Sequence changes in a nanobody modelled against a family 9 glycosyltransferase

The target was a glycosyltransferase family 9 protein from Xanthomonadaceae, possibly a single domain of it: MIFDLRGGHLGDVMLAMPAMRVGDGVIVAEQHRIPGLDVTWLDAGKGVQSRHAPGLHMTKAWTLAVGREPIKHRLLPRERKLLLVIAPDVDAKERQWDKWGALRNALPGAVWITGRVSRRMWMWVLNAAHTVICPDTGTAHMADALGARVIGLYGRTFQQYAPTWDSSHCIARDRVTDICVEDVLERLHV

The starting binder was a nanobody (VHH), numbered sequentially here rather than by an antibody scheme: EVQLLESGGGLVQPGGSLRLSCAASGRTFSDGFLAWFRQAPGKERELVSEIFSGGGTDYADSVKGRFTISRDNSKNTLYLQMNSLKPEDTAVYYCNAVYLEPNGILQYWGQGTLVTVSS

All structures, and the effect of every change, were inferred from computational predictions rather than measured.

1. The first variant carried F52V in CDR2, where the phenylalanine had rested against target L76. The change was predicted to be beneficial, and the variant became the current lead. The valine lay against target W124 instead, while binder L100 exchanged target L82 for L83 and V125, and binder I105 lost V125. A compact hydrophobic side chain may have let the loop settle better beside the tryptophan.

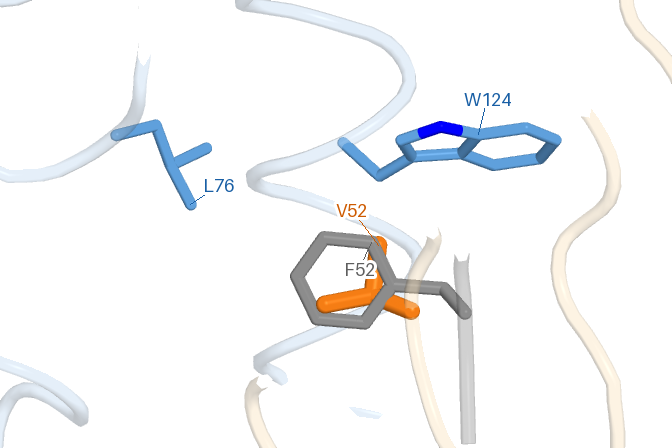
F52V with target L76 and W124, the old side chain in gray, the new one in orange and target residues in blue. Dashes in these pictures mark polar contacts in a single prediction; the text counts only contacts that most of the models share.

2. G55L replaced a CDR2 glycine that had made no persistent contact. Predicted affinity increased, and the change was kept. The leucine reached target L76, R120, M123 and W124, and its backbone hydrogen-bonded to R120, while binder T57 lost such a bond. Binder E50 also came to rest against R120. The leucine probably covered a largely nonpolar patch that glycine had left bare.

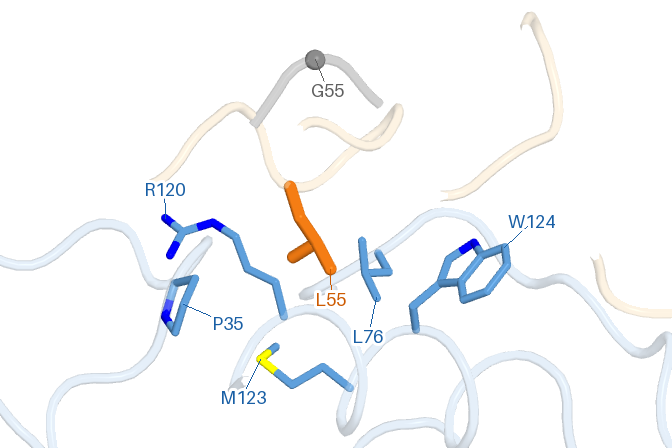
G55L with target P35, L76, R120, M123 and W124, the old binder laid onto the new pose.

3. D31W/L55D altered a CDR1 aspartate that had only grazed target K81 and W124, together with the leucine lying on L76, R120, M123 and W124. The pair was predicted to impair binding severely and was discarded. No reliable pose was obtained. A carboxylate would be expected to suit the leucine's nonpolar surroundings poorly, although the bulky tryptophan may also have contributed.

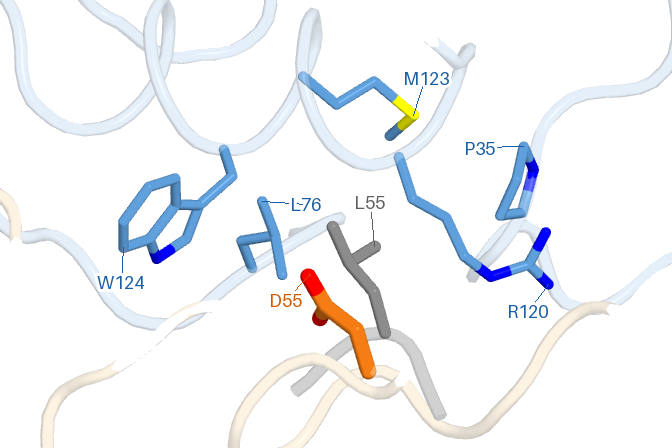
L55D with target P35, L76, R120, M123 and W124, the variant laid onto the earlier design's pose.

4. In F33L/L55F, the CDR1 phenylalanine that had covered target R120, M121 and W124 was changed along with the same CDR2 leucine. Predicted affinity decreased, so the current lead stood. Binder L33 no longer reached R120. Binder F55 kept L76, M123 and the backbone hydrogen bond, but lost its packing against R120 and W124. Both side chains remained hydrophobic, suggesting that shape mattered at one or both sites.

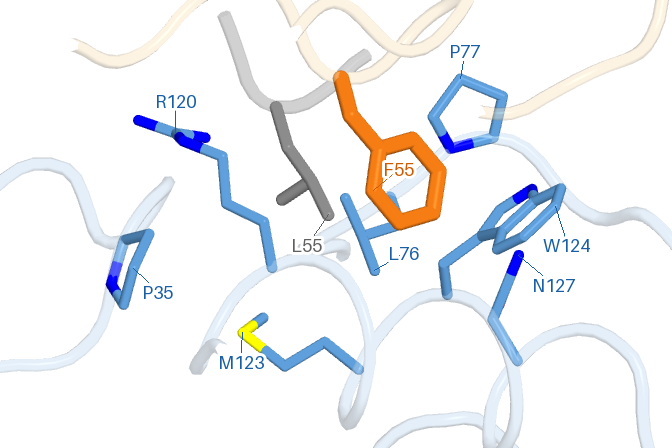
L55F with nearby target residues, including L76, R120, M123 and W124.

5. V52I/L55D lengthened the valine on target W124 and again put aspartate in place of the leucine on L76, R120, M123 and W124. This combination was predicted to be deleterious and was dropped. Neither new residue held a stable contact, and the aspartate formed no salt bridge despite the nearby arginine. Lost hydrophobic packing was a likely cause, but could not be assigned to either change alone.

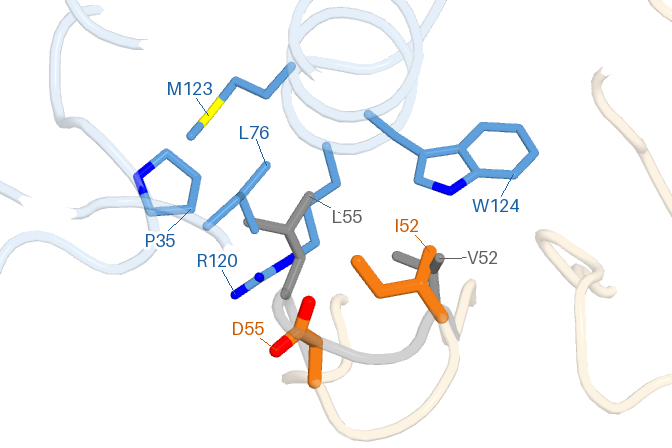
V52I/L55D with target P35, L76, R120, M123 and W124.

6. D31S/I105K changed the CDR1 aspartate at the margin of target K81 and W124, and a CDR3 isoleucine that lay against V111 and V125 in the current lead. Predicted affinity fell sharply, and neither change was retained. Both new residues lacked lasting contacts, and binder L100 moved from target K81 and L82 to L83. Offering a charged lysine to two valines was the more obvious mismatch, though it was never tested separately.

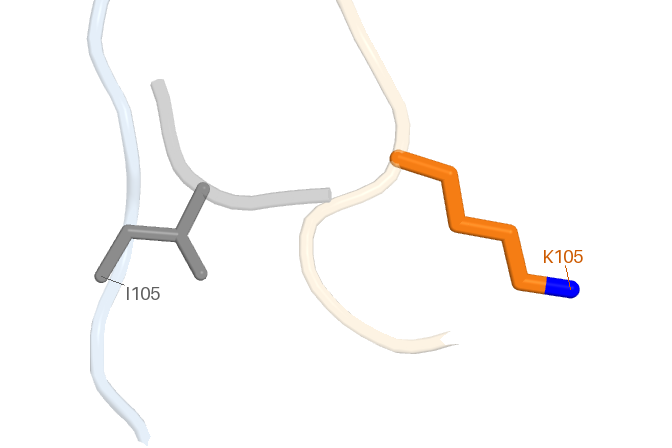
I105K, the old binder laid onto the new pose, with no target residue close enough to be drawn.

7. V98I added a methylene group to a CDR3 valine in contact with target M121 and W124. The change was predicted to be neutral and was not adopted. The isoleucine kept W124 but not M121. Elsewhere, binder D31 gained a salt bridge with target K81, and binder I105 lost V125. The site appeared to accept either branched aliphatic residue, with no benefit from the extra bulk.

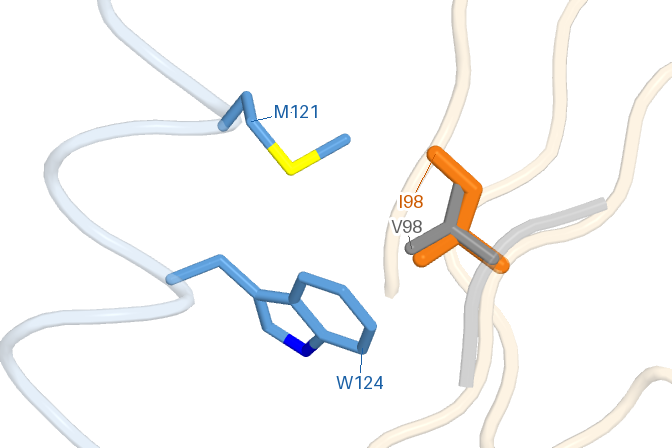
V98I with target M121 and W124.

8. L100W placed tryptophan in CDR3, where leucine had packed against target K81, L82 and W124. It was predicted to be strongly deleterious and was rejected. Yet the tryptophan kept all of those partners and added A128, and binder L55 gained target P35. The contacts therefore did not explain the result. The large, rigid ring may have been difficult to accommodate between the target's loop and helix.

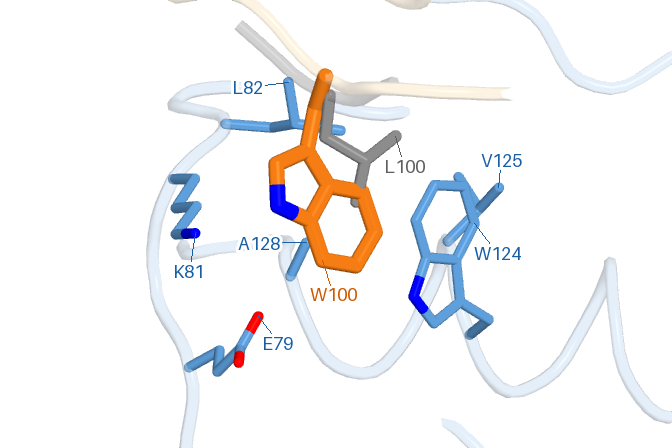
L100W with target E79, K81, L82, W124, V125 and A128.

9. E101Y/P102K replaced neighbouring CDR3 residues that had only brushed target K81 and L82, and in the proline's case L83. Predicted affinity was essentially unchanged, leaving the current lead in place. The tyrosine remained peripheral, the lysine leaned against L83, and binder I105 lost target V125. Tolerance of such different chemistry suggested that this part of the loop contributed little.

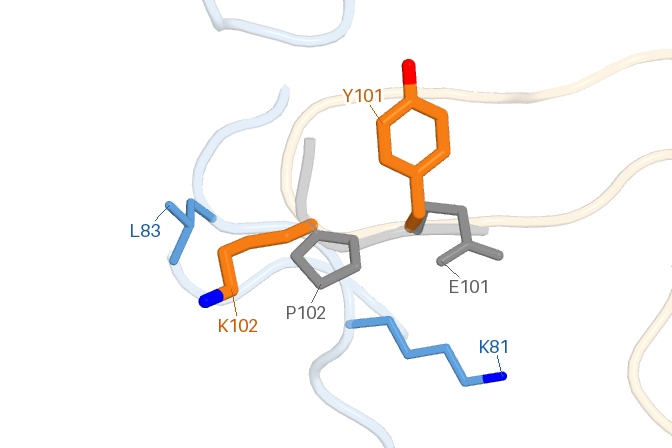
E101Y/P102K with target K81 and L83.

10. G56P/L100T combined a change at a CDR2 glycine without steady contacts and another at the CDR3 leucine on target K81, L82 and W124. The pair was predicted to improve binding, and this variant became the current lead. The proline packed against target P35 and G36 and made a backbone hydrogen bond to R120, while binder L55 lost its own bond to R120 and gained P35. The threonine sat against L83, W124 and A128. Proline may have stiffened CDR2, and threonine may have fitted closer to the helix, but their contributions were not separated.

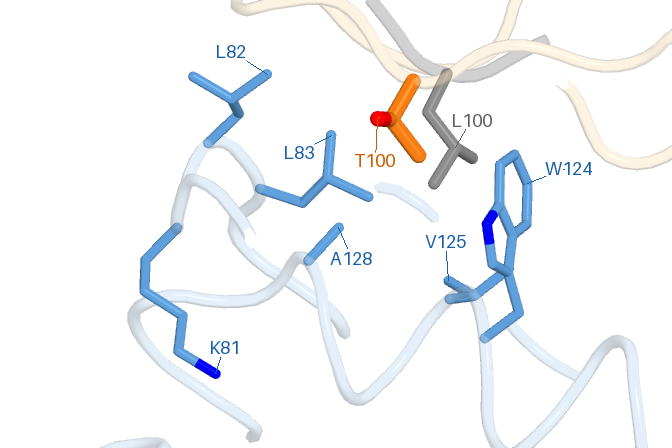
L100T with target K81, L82, L83, W124, V125 and A128.

11. V52A shortened the CDR2 valine that rested on target W124. A large decrease in affinity was predicted, and valine was retained. The alanine scarcely reached the tryptophan, binder L55 lost target P35, and binder T100 shifted from L83 to L82. Because this change was made alone, it indicated that position 52 needed enough side chain to pack against W124.

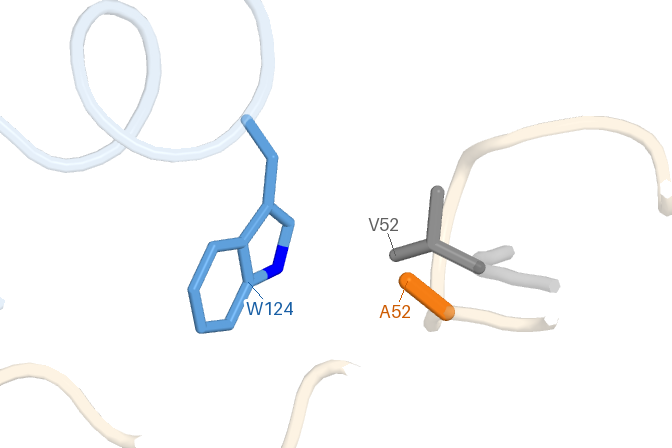
V52A with target W124.

12. P102T removed the CDR3 proline, which in the current lead lay against target L82. The predicted effect was neutral, and the change was not carried forward. The threonine only skimmed L82. As in variant 9, neither the proline's rigidity nor its contact with the target seemed to be important.

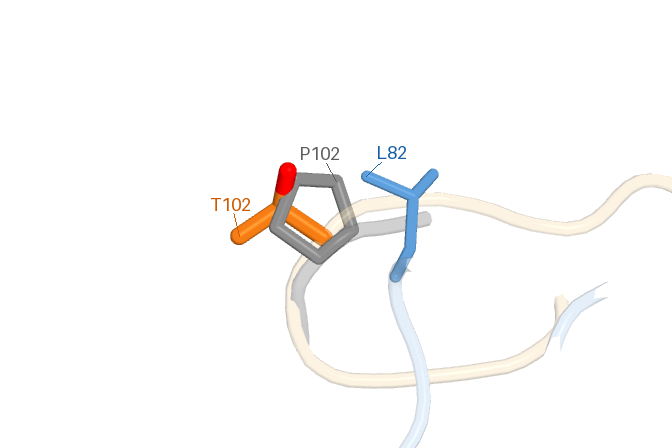
P102T with target L82.

13. G54M added a long side chain to a CDR2 glycine at the edge of target L75, L76 and P77. This was predicted to impair binding, so the glycine stayed. The methionine packed against P77, but binder P56 lost target P35. The new side chain may have displaced the loop, or the turn may have required backbone angles that glycine adopts most easily.

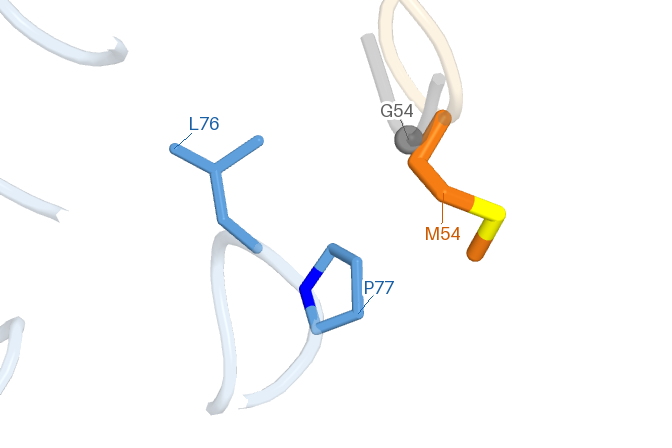
G54M with target L76 and P77.

14. G104M made the same substitution in CDR3, at a glycine only marginally in contact with target L83 and V111. Predicted affinity showed no appreciable change, and the current lead was kept. The methionine was equally marginal, although binder N103 gained a hydrogen bond from its backbone to that of target L82. There was apparently room for a side chain here, but little for it to grip.

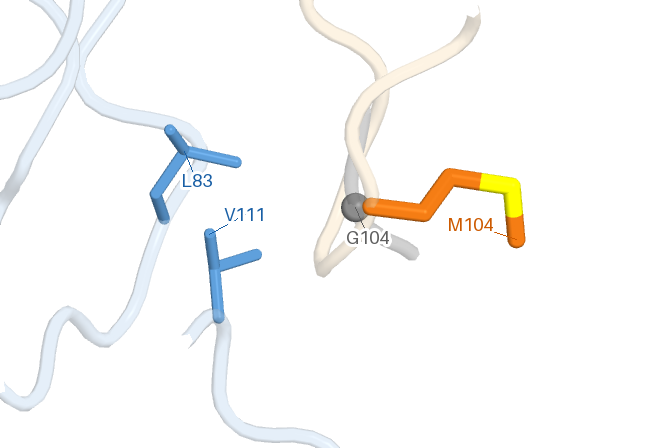
G104M with target L83 and V111.

15. V52Y/T100L replaced the valine on target W124 and restored leucine in place of the threonine on L83, W124 and A128. The variant was predicted to be deleterious and was set aside. The tyrosine packed against W124 and hydrogen-bonded to it, and the leucine returned to K81, L82 and W124. Binder P56 lost target P35. Binder D31 and K64 formed salt bridges with target K81 and E30, respectively, but binder D61 came near the like charge of E30. The larger side chains may have shifted the binder unfavorably, consistent with variants 1 and 10, though neither was isolated here.

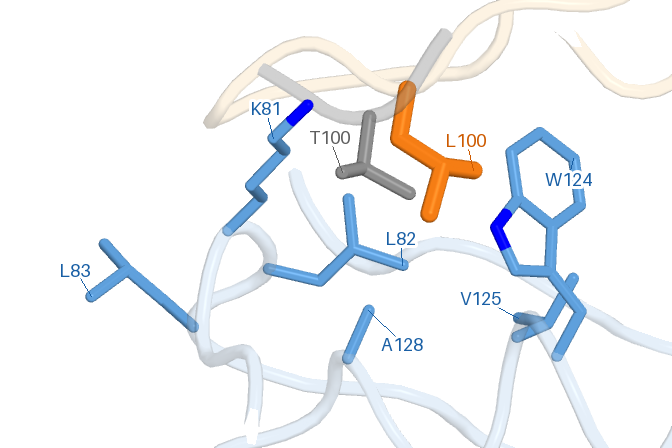
T100L with target K81, L82, L83, W124, V125 and A128.

16. D31L/F33A changed the CDR1 aspartate that lightly touched target W124 and the phenylalanine spanning R120, M121 and W124. Predicted affinity dropped steeply, and the variant was abandoned. The complex could not be modelled with confidence. Removing a ring from the centre of the interface was the likelier cause, but every variant that altered D31 also fared very poorly, so a role for the aspartate could not be excluded.

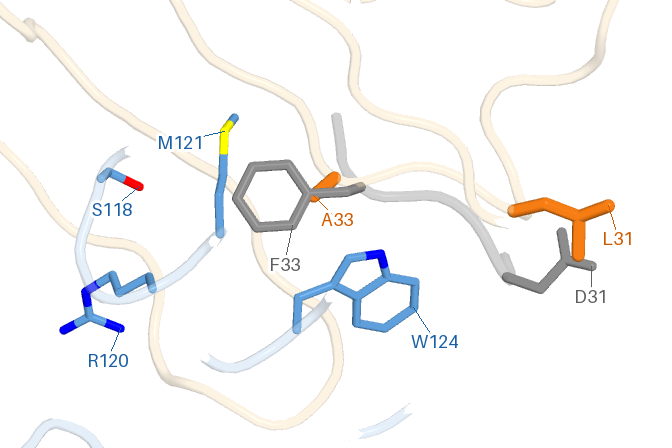
D31L/F33A with target S118, R120, M121 and W124.

17. F33M/D58V replaced that phenylalanine, on target R120, M121 and W124, and a CDR2 aspartate that both packed against R120 and formed a salt bridge with it. The changes were predicted to be highly deleterious and were not kept. Again, no dependable pose emerged. The arginine would have lost its aromatic neighbour and its salt bridge at once, and either loss might have been responsible.

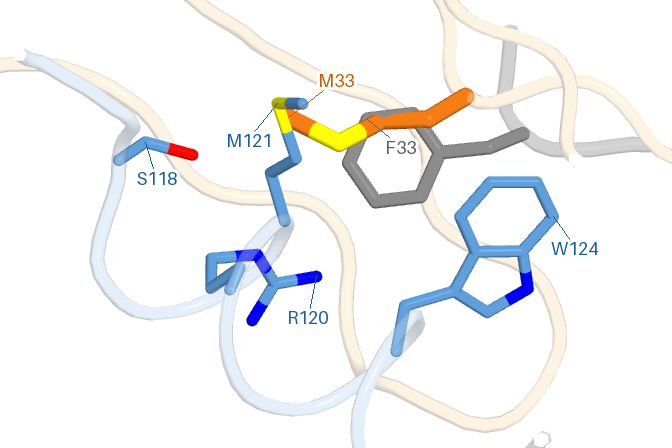
F33M with target S118, R120, M121 and W124.

18. S53Q/Y99F altered a CDR2 serine on the fringe of target L76 and P77, and a CDR3 tyrosine on the fringe of W124. Predicted affinity decreased, and the current lead was unchanged. Both new residues stayed peripheral. Binder T100 moved from target L83 to L82, binder P102 gained a backbone hydrogen bond with L83, and binder D31 formed a salt bridge with K81. These contacts offered no clear explanation for the decline.

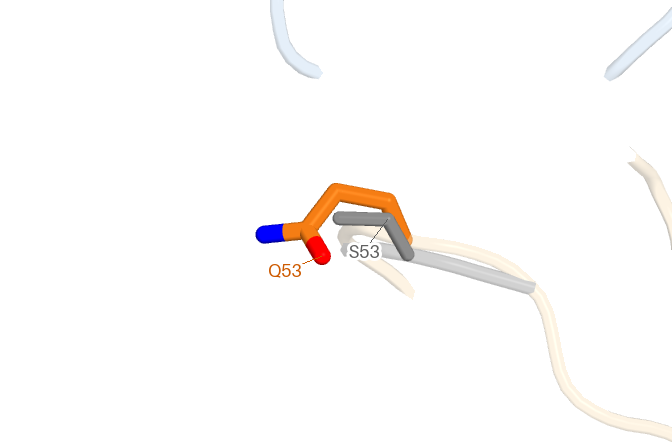
S53Q, with no target residue close enough to be drawn.

The best design overall was variant 10, which carried F52V/G55L/G56P/L100T, had a confidently modelled interface and was predicted to bind far better than the starting nanobody: EVQLLESGGGLVQPGGSLRLSCAASGRTFSDGFLAWFRQAPGKERELVSEIVSGLPTDYADSVKGRFTISRDNSKNTLYLQMNSLKPEDTAVYYCNAVYTEPNGILQYWGQGTLVTVSS

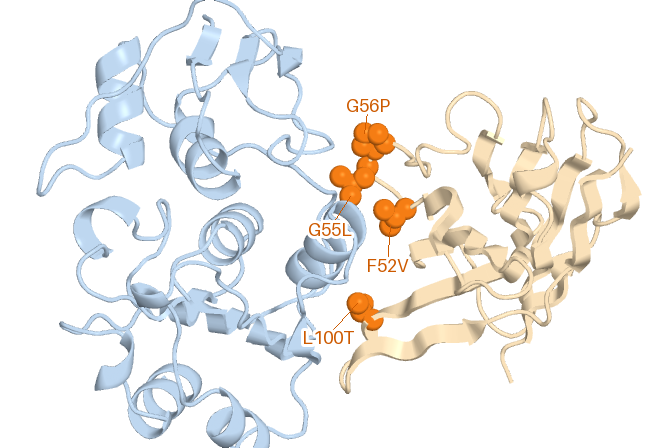
The whole final complex, with the target in pale blue, the binder in pale orange and side chains that differ from the start as orange spheres.

Taken together, the predictions favored close, mostly hydrophobic packing around the target helix bearing R120, M121 and W124. The tryptophan was enclosed by binder F33, V52, V98 and T100. Valine suited position 52, where alanine appeared too small and phenylalanine too large. Position 98 accepted valine or isoleucine, and F33 was best left aromatic, although it was only changed in pairs. Target R120 was held by the binder's acidic D58, the backbone of P56 and packing from F33, E50 and L55, with E50 also hydrogen-bonding to target S118.

Around this core, the predictions favored leucine at binder position 55, against target P35 and L76, and glycine at 54. They also favored proline at 56 together with the small threonine at 100, and were consistent with a need for an aliphatic residue at 105, against target V111. Binder positions 101, 102 and 104 tolerated the substitutions tried but gained nothing from them. The predictions argued against tryptophan at 100 and, less directly, against charged residues at 55 or 105 and the loss of D58. Additional contacts did not reliably raise predicted affinity, and the fit of each side chain appeared to matter more.